# Nanobody designs against a bacterial mannose-6-phosphate isomerase type II C-terminal domain protein

The target is a bacterial protein containing a mannose-6-phosphate isomerase type II C-terminal domain, and the binder is a 126-residue nanobody.

Target sequence: MYHFTEERPWGGFENLLEADTHKVKRLVVKPGQRLSYQLHRKRQEHWFIVSGNGIATIDDKEISIQQGDTLDVAIEQKHRIANTGDEDLIFIEVQIGTYFGEDDIERLSDDYQRA

Starting nanobody: QVQLQESGGGLVAAGGSLRLSCAASGNTSNISKMGWYRQAPGKERELVASIGLLGGTKYADSVKGRFTISRDNAKNTVYLAMASLKPEDTAVYYCAAKEIITARNRRNYDDEPDYWGQGTQVTVSS

This is the structural model for those sequences.
Amino acid sequence: MYHFTEERPWGGFENLLEADTHKVKRLVVKPGQRLSYQLHRKRQEHWFIVSGNGIATIDDKEISIQQGDTLDVAIEQKHRIANTGDEDLIFIEVQIGTYFGEDDIERLSDDYQRA
Amino acid sequence: QVQLQESGGGLVAAGGSLRLSCAASGNTSNISKMGWYRQAPGKERELVASIGLLGGTKYADSVKGRFTISRDNAKNTVYLAMASLKPEDTAVYYCAAKEIITARNRRNYDDEPDYWGQGTQVTVSS
Repeated sequence: MYHFTEERPWGGFENLLEADTHKVKRLVVKPGQRLSYQLHRKRQEHWFIVSGNGIATIDDKEISIQQGDTLDVAIEQKHRIANTGDEDLIFIEVQIGTYFGEDDIERLSDDYQRA
Repeated sequence: QVQLQESGGGLVAAGGSLRLSCAASGNTSNISKMGWYRQAPGKERELVASIGLLGGTKYADSVKGRFTISRDNAKNTVYLAMASLKPEDTAVYYCAAKEIITARNRRNYDDEPDYWGQGTQVTVSS
């Protein structure tokens, strides 16, 4: 059981560190679930896969991910992560940019009708 | 190696419908995107539709609203439902598949399919 700052339909996340120039989150994606296909206008993201495996989609390219993998997401780059395994998919996200509010999001498609 | 087996082509009157199927066999565990390309006489091969492992679709503008791509991952099979067919849709239709890339190999990505079927003729009469 993970402590979440916020729960989401696909799992949840904890805010680990928040500063003027960066924000760090730990995200947990339940088996079979995935985040919305989305972009951010004011930040870039850097992901480190802690455990589990799945598929990331970056600008419509599907990329297999597993423990130890890293990916970078540029400002305005479309992205999604999906847990295609049987265990929780856990990753650390470092955000760099000018604004880190959860309202900086444009959802292109969403399994949970939030777009 | 992956083999792609196409079926469902043929002759059809304008306004009619056809459904193409493509079954993948062999070492299919690493297949991500599958799709359909077509080549009309005297033209270059063009993407018609593609579908990712997770269901994302892309369509050529000329077929949007008329063609639907779908995928059955359990059968490793992709389908192209073609409706409201026009003589301009006459072409050889090729099934294509792309191997999944890893995070480590991401920088070497290109969009060229890794595997192709032999093609199936679709002819739409006026």

The site consists mostly of strands, where the target's hydrophobic I55, I63 and L71 lie among charged residues such as K61, E62 and D69. At the start, CDR2 of the nanobody meets the target's R34, I55 and E62, while CDR3 lies against K61, I63, S64, D69 and L71. Numbering is sequential along each chain and follows no antibody scheme.

All structures and binding effects here are computed, and none is measured. Each design makes replacements in the current lead, the best nanobody up to that point, and is compared with it.

## I100V/I101L

In our computational screen, I100V/I101L is predicted to weaken binding greatly. Both original CDR3 isoleucines rest on the target's I63, and I101 pairs its backbone with the target's S64. The variant has no reliable pose, so neither replacement can be singled out. The starting nanobody remains the lead.

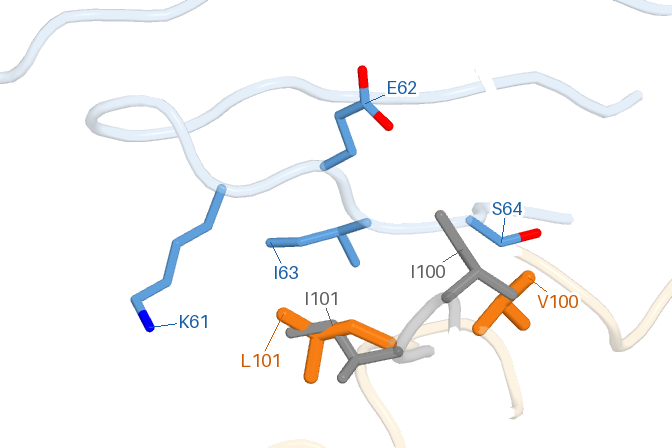
I101L and I100V beside the target's K61, E62, I63 and S64, with old side chains gray, new ones orange and target residues blue. Each close-up shows one of several predicted models, with close polar atoms joined by dashes; the text counts only contacts that most of the models share.

## G56L/R106Y

The predicted interaction between the target and the G56L/R106Y variant benefits. In CDR2, glycine 56 has no lasting contact, whereas leucine reaches the target's Y37 and D60. In CDR3, arginine 106 lies against the target's L71, while tyrosine covers I63 as well and hydrogen-bonds to the D72 backbone. The binder's R107 also gains a salt bridge with D72. Either replacement may help by burying more surface, and both enter the lead.

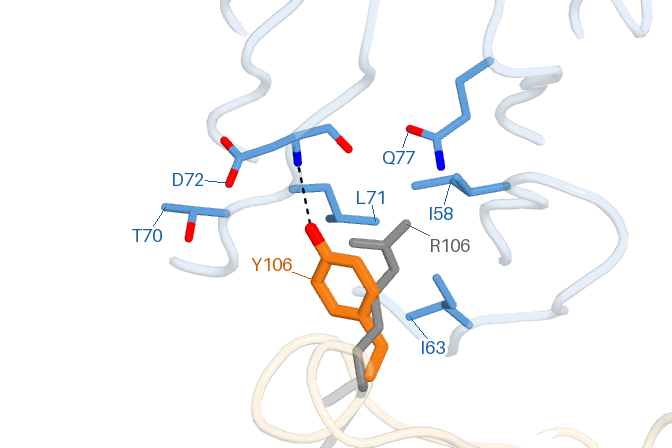
R106Y with the target's I58, I63, T70, L71, D72 and Q77.

## L53H

Flag on L53H: possible no-op for predicted affinity. Histidine keeps this CDR2 position's backbone hydrogen bond to the target's E62 and also touches I55. A main-chain bond can survive a change of side chain, which may explain the tolerance. The lead keeps leucine.

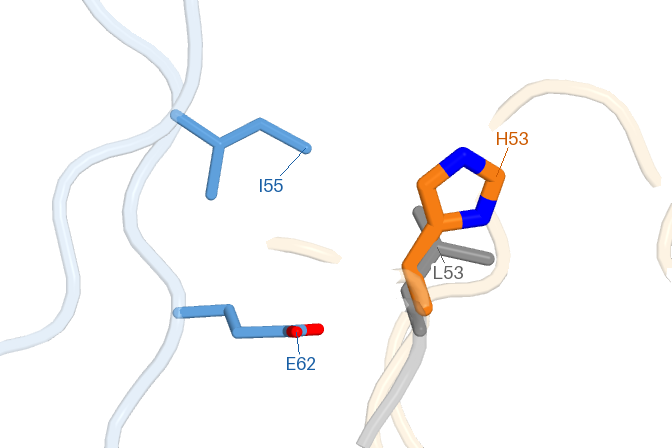
L53H beside the target's I55 and E62.

## A103E/Y106L

With A103E/Y106L, the binder is predicted to be poorer than the current lead. Alanine 103 in CDR3 touches the target's D69 and L71 and pairs backbones with S64. Glutamate trades that pairing for hydrogen bonds to T70 and brings a negative charge close to D69. Leucine 106 touches the target's K61 and I63 but loses L71 and D72, and the R107 salt bridge disappears. Repulsion and lost reach are both plausible causes, and neither replacement is kept.

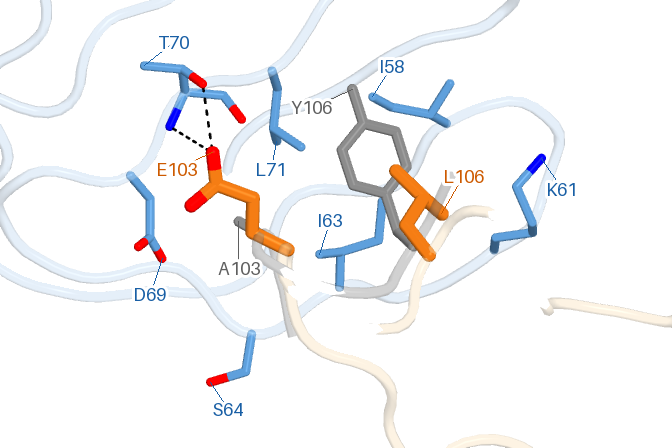
A103E and Y106L among the target's I58, K61, I63, S64, D69, T70 and L71.

## Y109L

Introduced into the current lead, Y109L produces a predicted gain in binding. Tyrosine at this CDR3 position leans on the target's K61, whereas leucine meets it through a backbone hydrogen bond. The binder's I101 now touches K61, its K33 bonds to the target's D60 backbone, and its K58 forms a salt bridge with D60. Meanwhile, L54 loses its bond to the target's E62 and L56 leaves D60. The smaller side chain may let the loops settle differently. Y109L joins the lead.

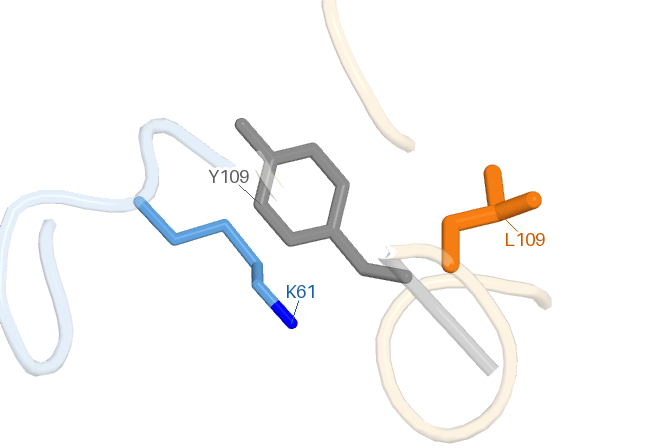
Y109L next to the target's K61.

## S32Y/Y106N

Predicted affinity class for S32Y/Y106N: severely compromised. In the lead, S32 of CDR1 sits against the target's E62, and Y106 spans I63 and L71. The variant adds bulk at the first position and puts a small polar group at the second. It yields no dependable pose to show which matters, and is dropped.

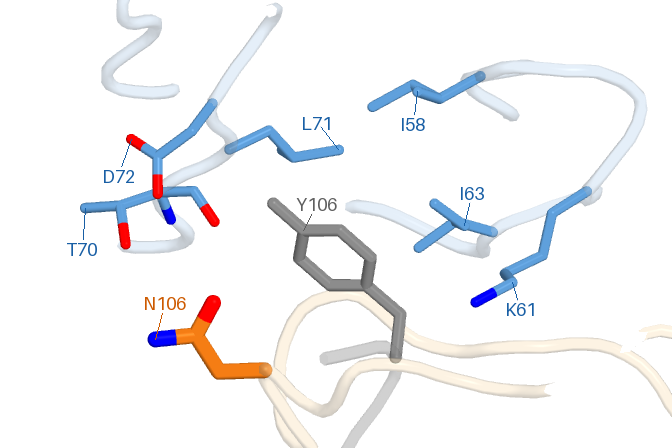
Y106N, with the variant laid onto the earlier design's pose, near the target's I58, K61, I63, T70, L71 and D72.

## K58R

Our screen predicts that K58R leaves binding about unchanged. Lysine in CDR2 forms a salt bridge with the target's D60, which arginine only grazes despite having the same charge. That bridge therefore seems to contribute little. The lead retains lysine.

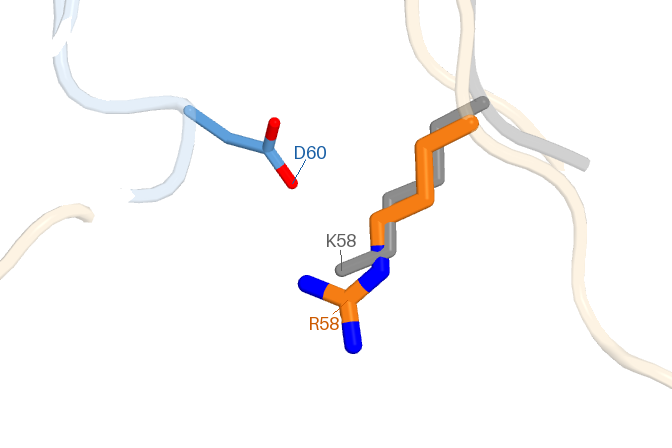
K58R near the target's D60.

## L53I/R107A

The modelled interaction between the target and the L53I/R107A variant suffers badly. Isoleucine 53 preserves leucine's contacts with the target's I55 and E62. Alanine 107, however, gives up arginine's salt bridge with D72 and hydrogen bond to the T70 backbone. The binder's K33 and K58 also let go of the target's D60. Losing arginine is the more obvious explanation, but the pair does not isolate it. The lead stands.

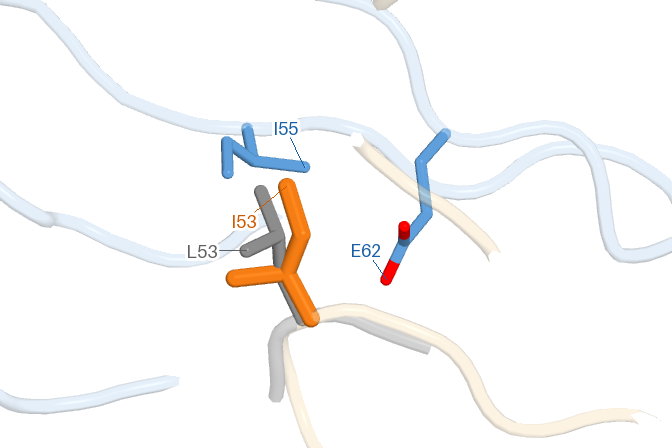
L53I beside the target's I55 and E62.

## Y106V

Flag on Y106V: possible large loss of predicted affinity. Tyrosine touches the target's I63 and L71 and hydrogen-bonds with K61 and D72, while valine retains only I63. The binder's K33 and K58 also lose D60. Valine is hydrophobic but probably too short to span this patch, and tyrosine stays.

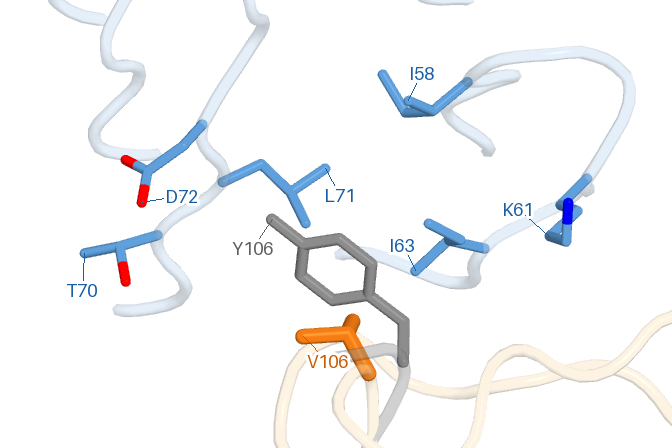
Y106V with the target's I58, K61, I63, T70, L71 and D72.

## L54W/R107P

L54W/R107P likely makes a far poorer binder than the current lead, according to the prediction. L54 in CDR2 normally rests on the target's I55 and bonds through its backbone to R34, while R107 holds T70 and D72. Tryptophan could crowd the first spot, and proline removes charge and constrains the backbone at the second. No credible pose emerges to test either idea, and both are discarded.

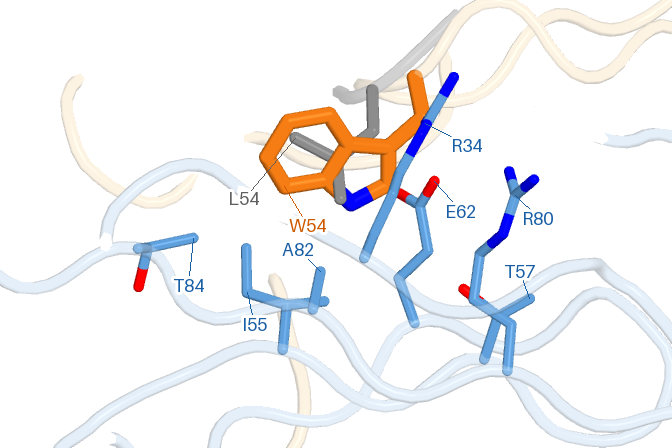
L54W among the target's R34, I55, T57, E62, R80, A82 and T84.

## Y106M

Placed in the current lead, Y106M produces a computed loss in binding. Like valine, methionine keeps only the target's I63, though the setback is milder. Its longer chain may fill the space better, but it offers neither a flat ring nor a hydroxyl to bond with the D72 backbone. The lead is unchanged.

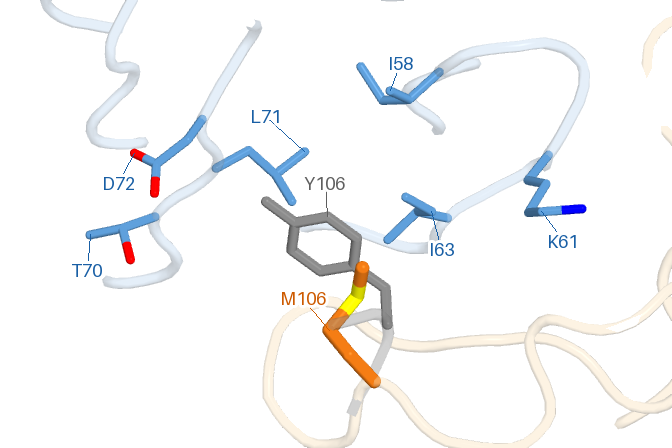
Y106M with the target's I58, K61, I63, T70, L71 and D72.

## Y106E

Predicted affinity class for Y106E: heavily compromised. Glutamate holds none of tyrosine's contacts, and the binder also loses the hydrogen bonds from I101 to the target's S64 and from R107 to T70. A carboxylate is probably ill suited to a hydrophobic patch bordered by the acidic D72. It is not adopted.

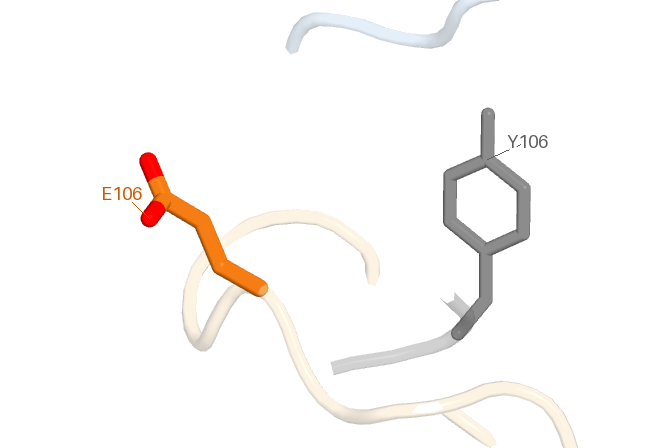
Y106E, with the old binder laid onto the new pose and no target residue close enough to be drawn.

## G52N/L54P

In our screen, G52N/L54P is predicted to weaken binding sharply. G52 in CDR2 only brushes the target's E62, while L54 engages R34 and I55. Asparagine adds bulk and proline restricts the main chain, so either might distort the loop. With no trustworthy pose the cause stays open, and the lead carries on without them.

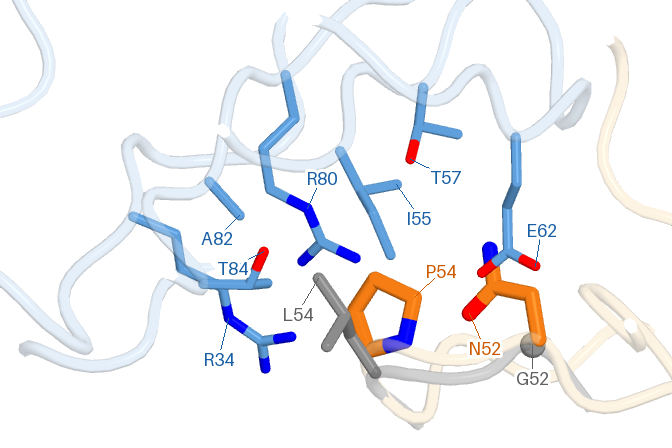
L54P and G52N, with the variant laid onto the earlier design's pose, near the target's R34, I55, T57, E62, R80, A82 and T84.

## I101L

The predicted interaction between the target and the I101L variant benefits greatly. Isoleucine touches the target's K61 and pairs backbones with S64. Leucine keeps both, reaches I63 and extends the pairing to E62. The binder's I100 gains the target's I55 and I63, and Y106 gains I58, although A103 loses its pairing with S64.

Moving the branch point away from the backbone may let CDR3 sit more snugly along the strand. The earlier result for I100V/I101L could thus reflect valine 100 or the different background. I101L enters the lead.

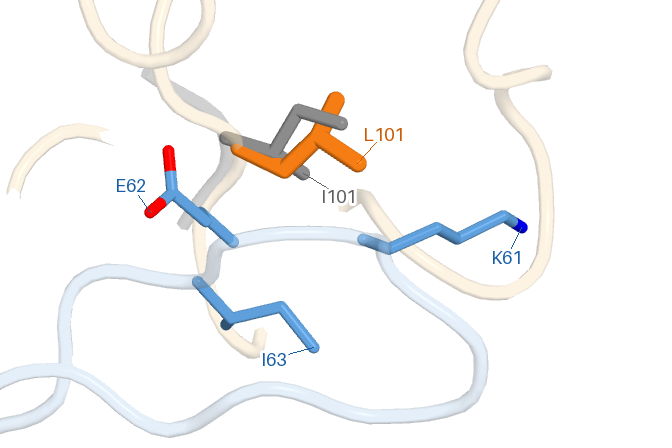
I101L against the target's K61, E62 and I63.

## K33T/L109Y

Flag on K33T/L109Y: possible loss of predicted affinity. K33 in CDR1 hydrogen-bonds with the target's D60 and E62, whereas threonine hardly reaches E62. Tyrosine 109 again leans on the target's K61 in place of a backbone bond, and the binder's Y106 and D111 lose their K61 contacts. This agrees with the earlier Y109L result, though K33T may contribute. Neither is kept.

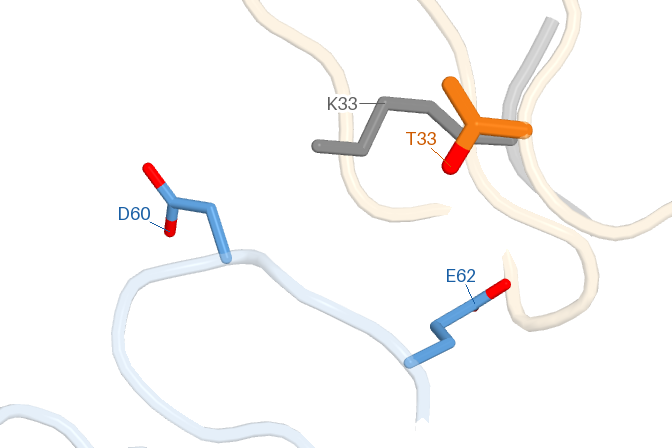
K33T near the target's D60 and E62.

## L53I/Y106G

With L53I/Y106G, the binder is expected to be much poorer than the current lead. Isoleucine 53 keeps the backbone bond to the target's E62 but slips off I55. Glycine 106 loses everything tyrosine held, including the target's I58, I63 and L71. The single replacements at 106 make the missing ring a likely cause, although L53I is never tested alone. The lead stays as it is.

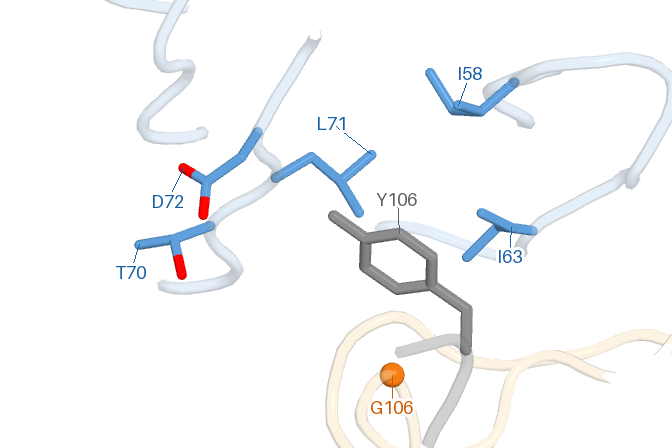
Y106G with the target's I58, I63, T70, L71 and D72.

## The final design

The best design overall is G56L/I101L/R106Y/Y109L. It is predicted to bind far better than the start, with a confidently modelled interface.

Final nanobody: QVQLQESGGGLVAAGGSLRLSCAASGNTSNISKMGWYRQAPGKERELVASIGLLGLTKYADSVKGRFTISRDNAKNTVYLAMASLKPEDTAVYYCAAKEILTARNYRNLDDEPDYWGQGTQVTVSS

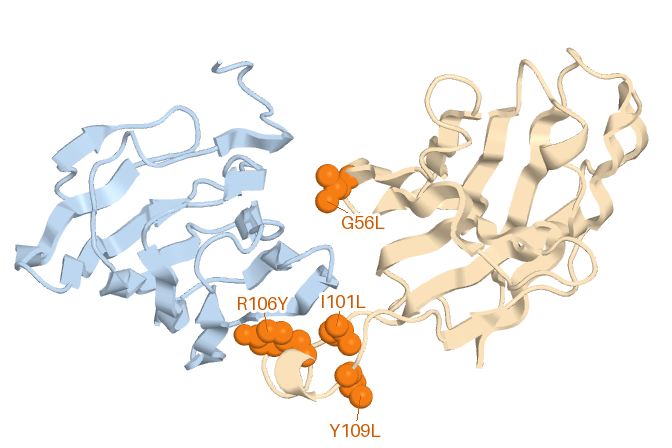
The final complex, with the target pale blue, the binder pale orange and side chains that differ from the start as orange spheres.

## What this target wants from a binder

The predictions favor a CDR3 that pairs with the target's E62 and S64 backbone and covers the neighboring hydrophobic side chains. Leucine suits binder position 101, supported by I100. Tyrosine suits 106, where its ring spans the target's I58, I63 and L71 and its hydroxyl can reach the D72 backbone. Leucine is preferred to tyrosine at 109, beside the target's K61. Arginine at 107 complements D72 and appears worth keeping, though it is only replaced in pairs.

In CDR1 and CDR2, the favored design has K33 at the target's D60 and E62, L54 on I55 and L56 on Y37, with none of these tested alone. Binder position 53 tolerates histidine, and 58 tolerates arginine.

The predictions argue most directly against short, flexible or acidic substitutes for Y106. With less certainty, since the evidence comes from paired replacements, they also disfavor an acid at 103 near the target's D69, proline at 54 or 107, and added bulk at 32, 52 or 54.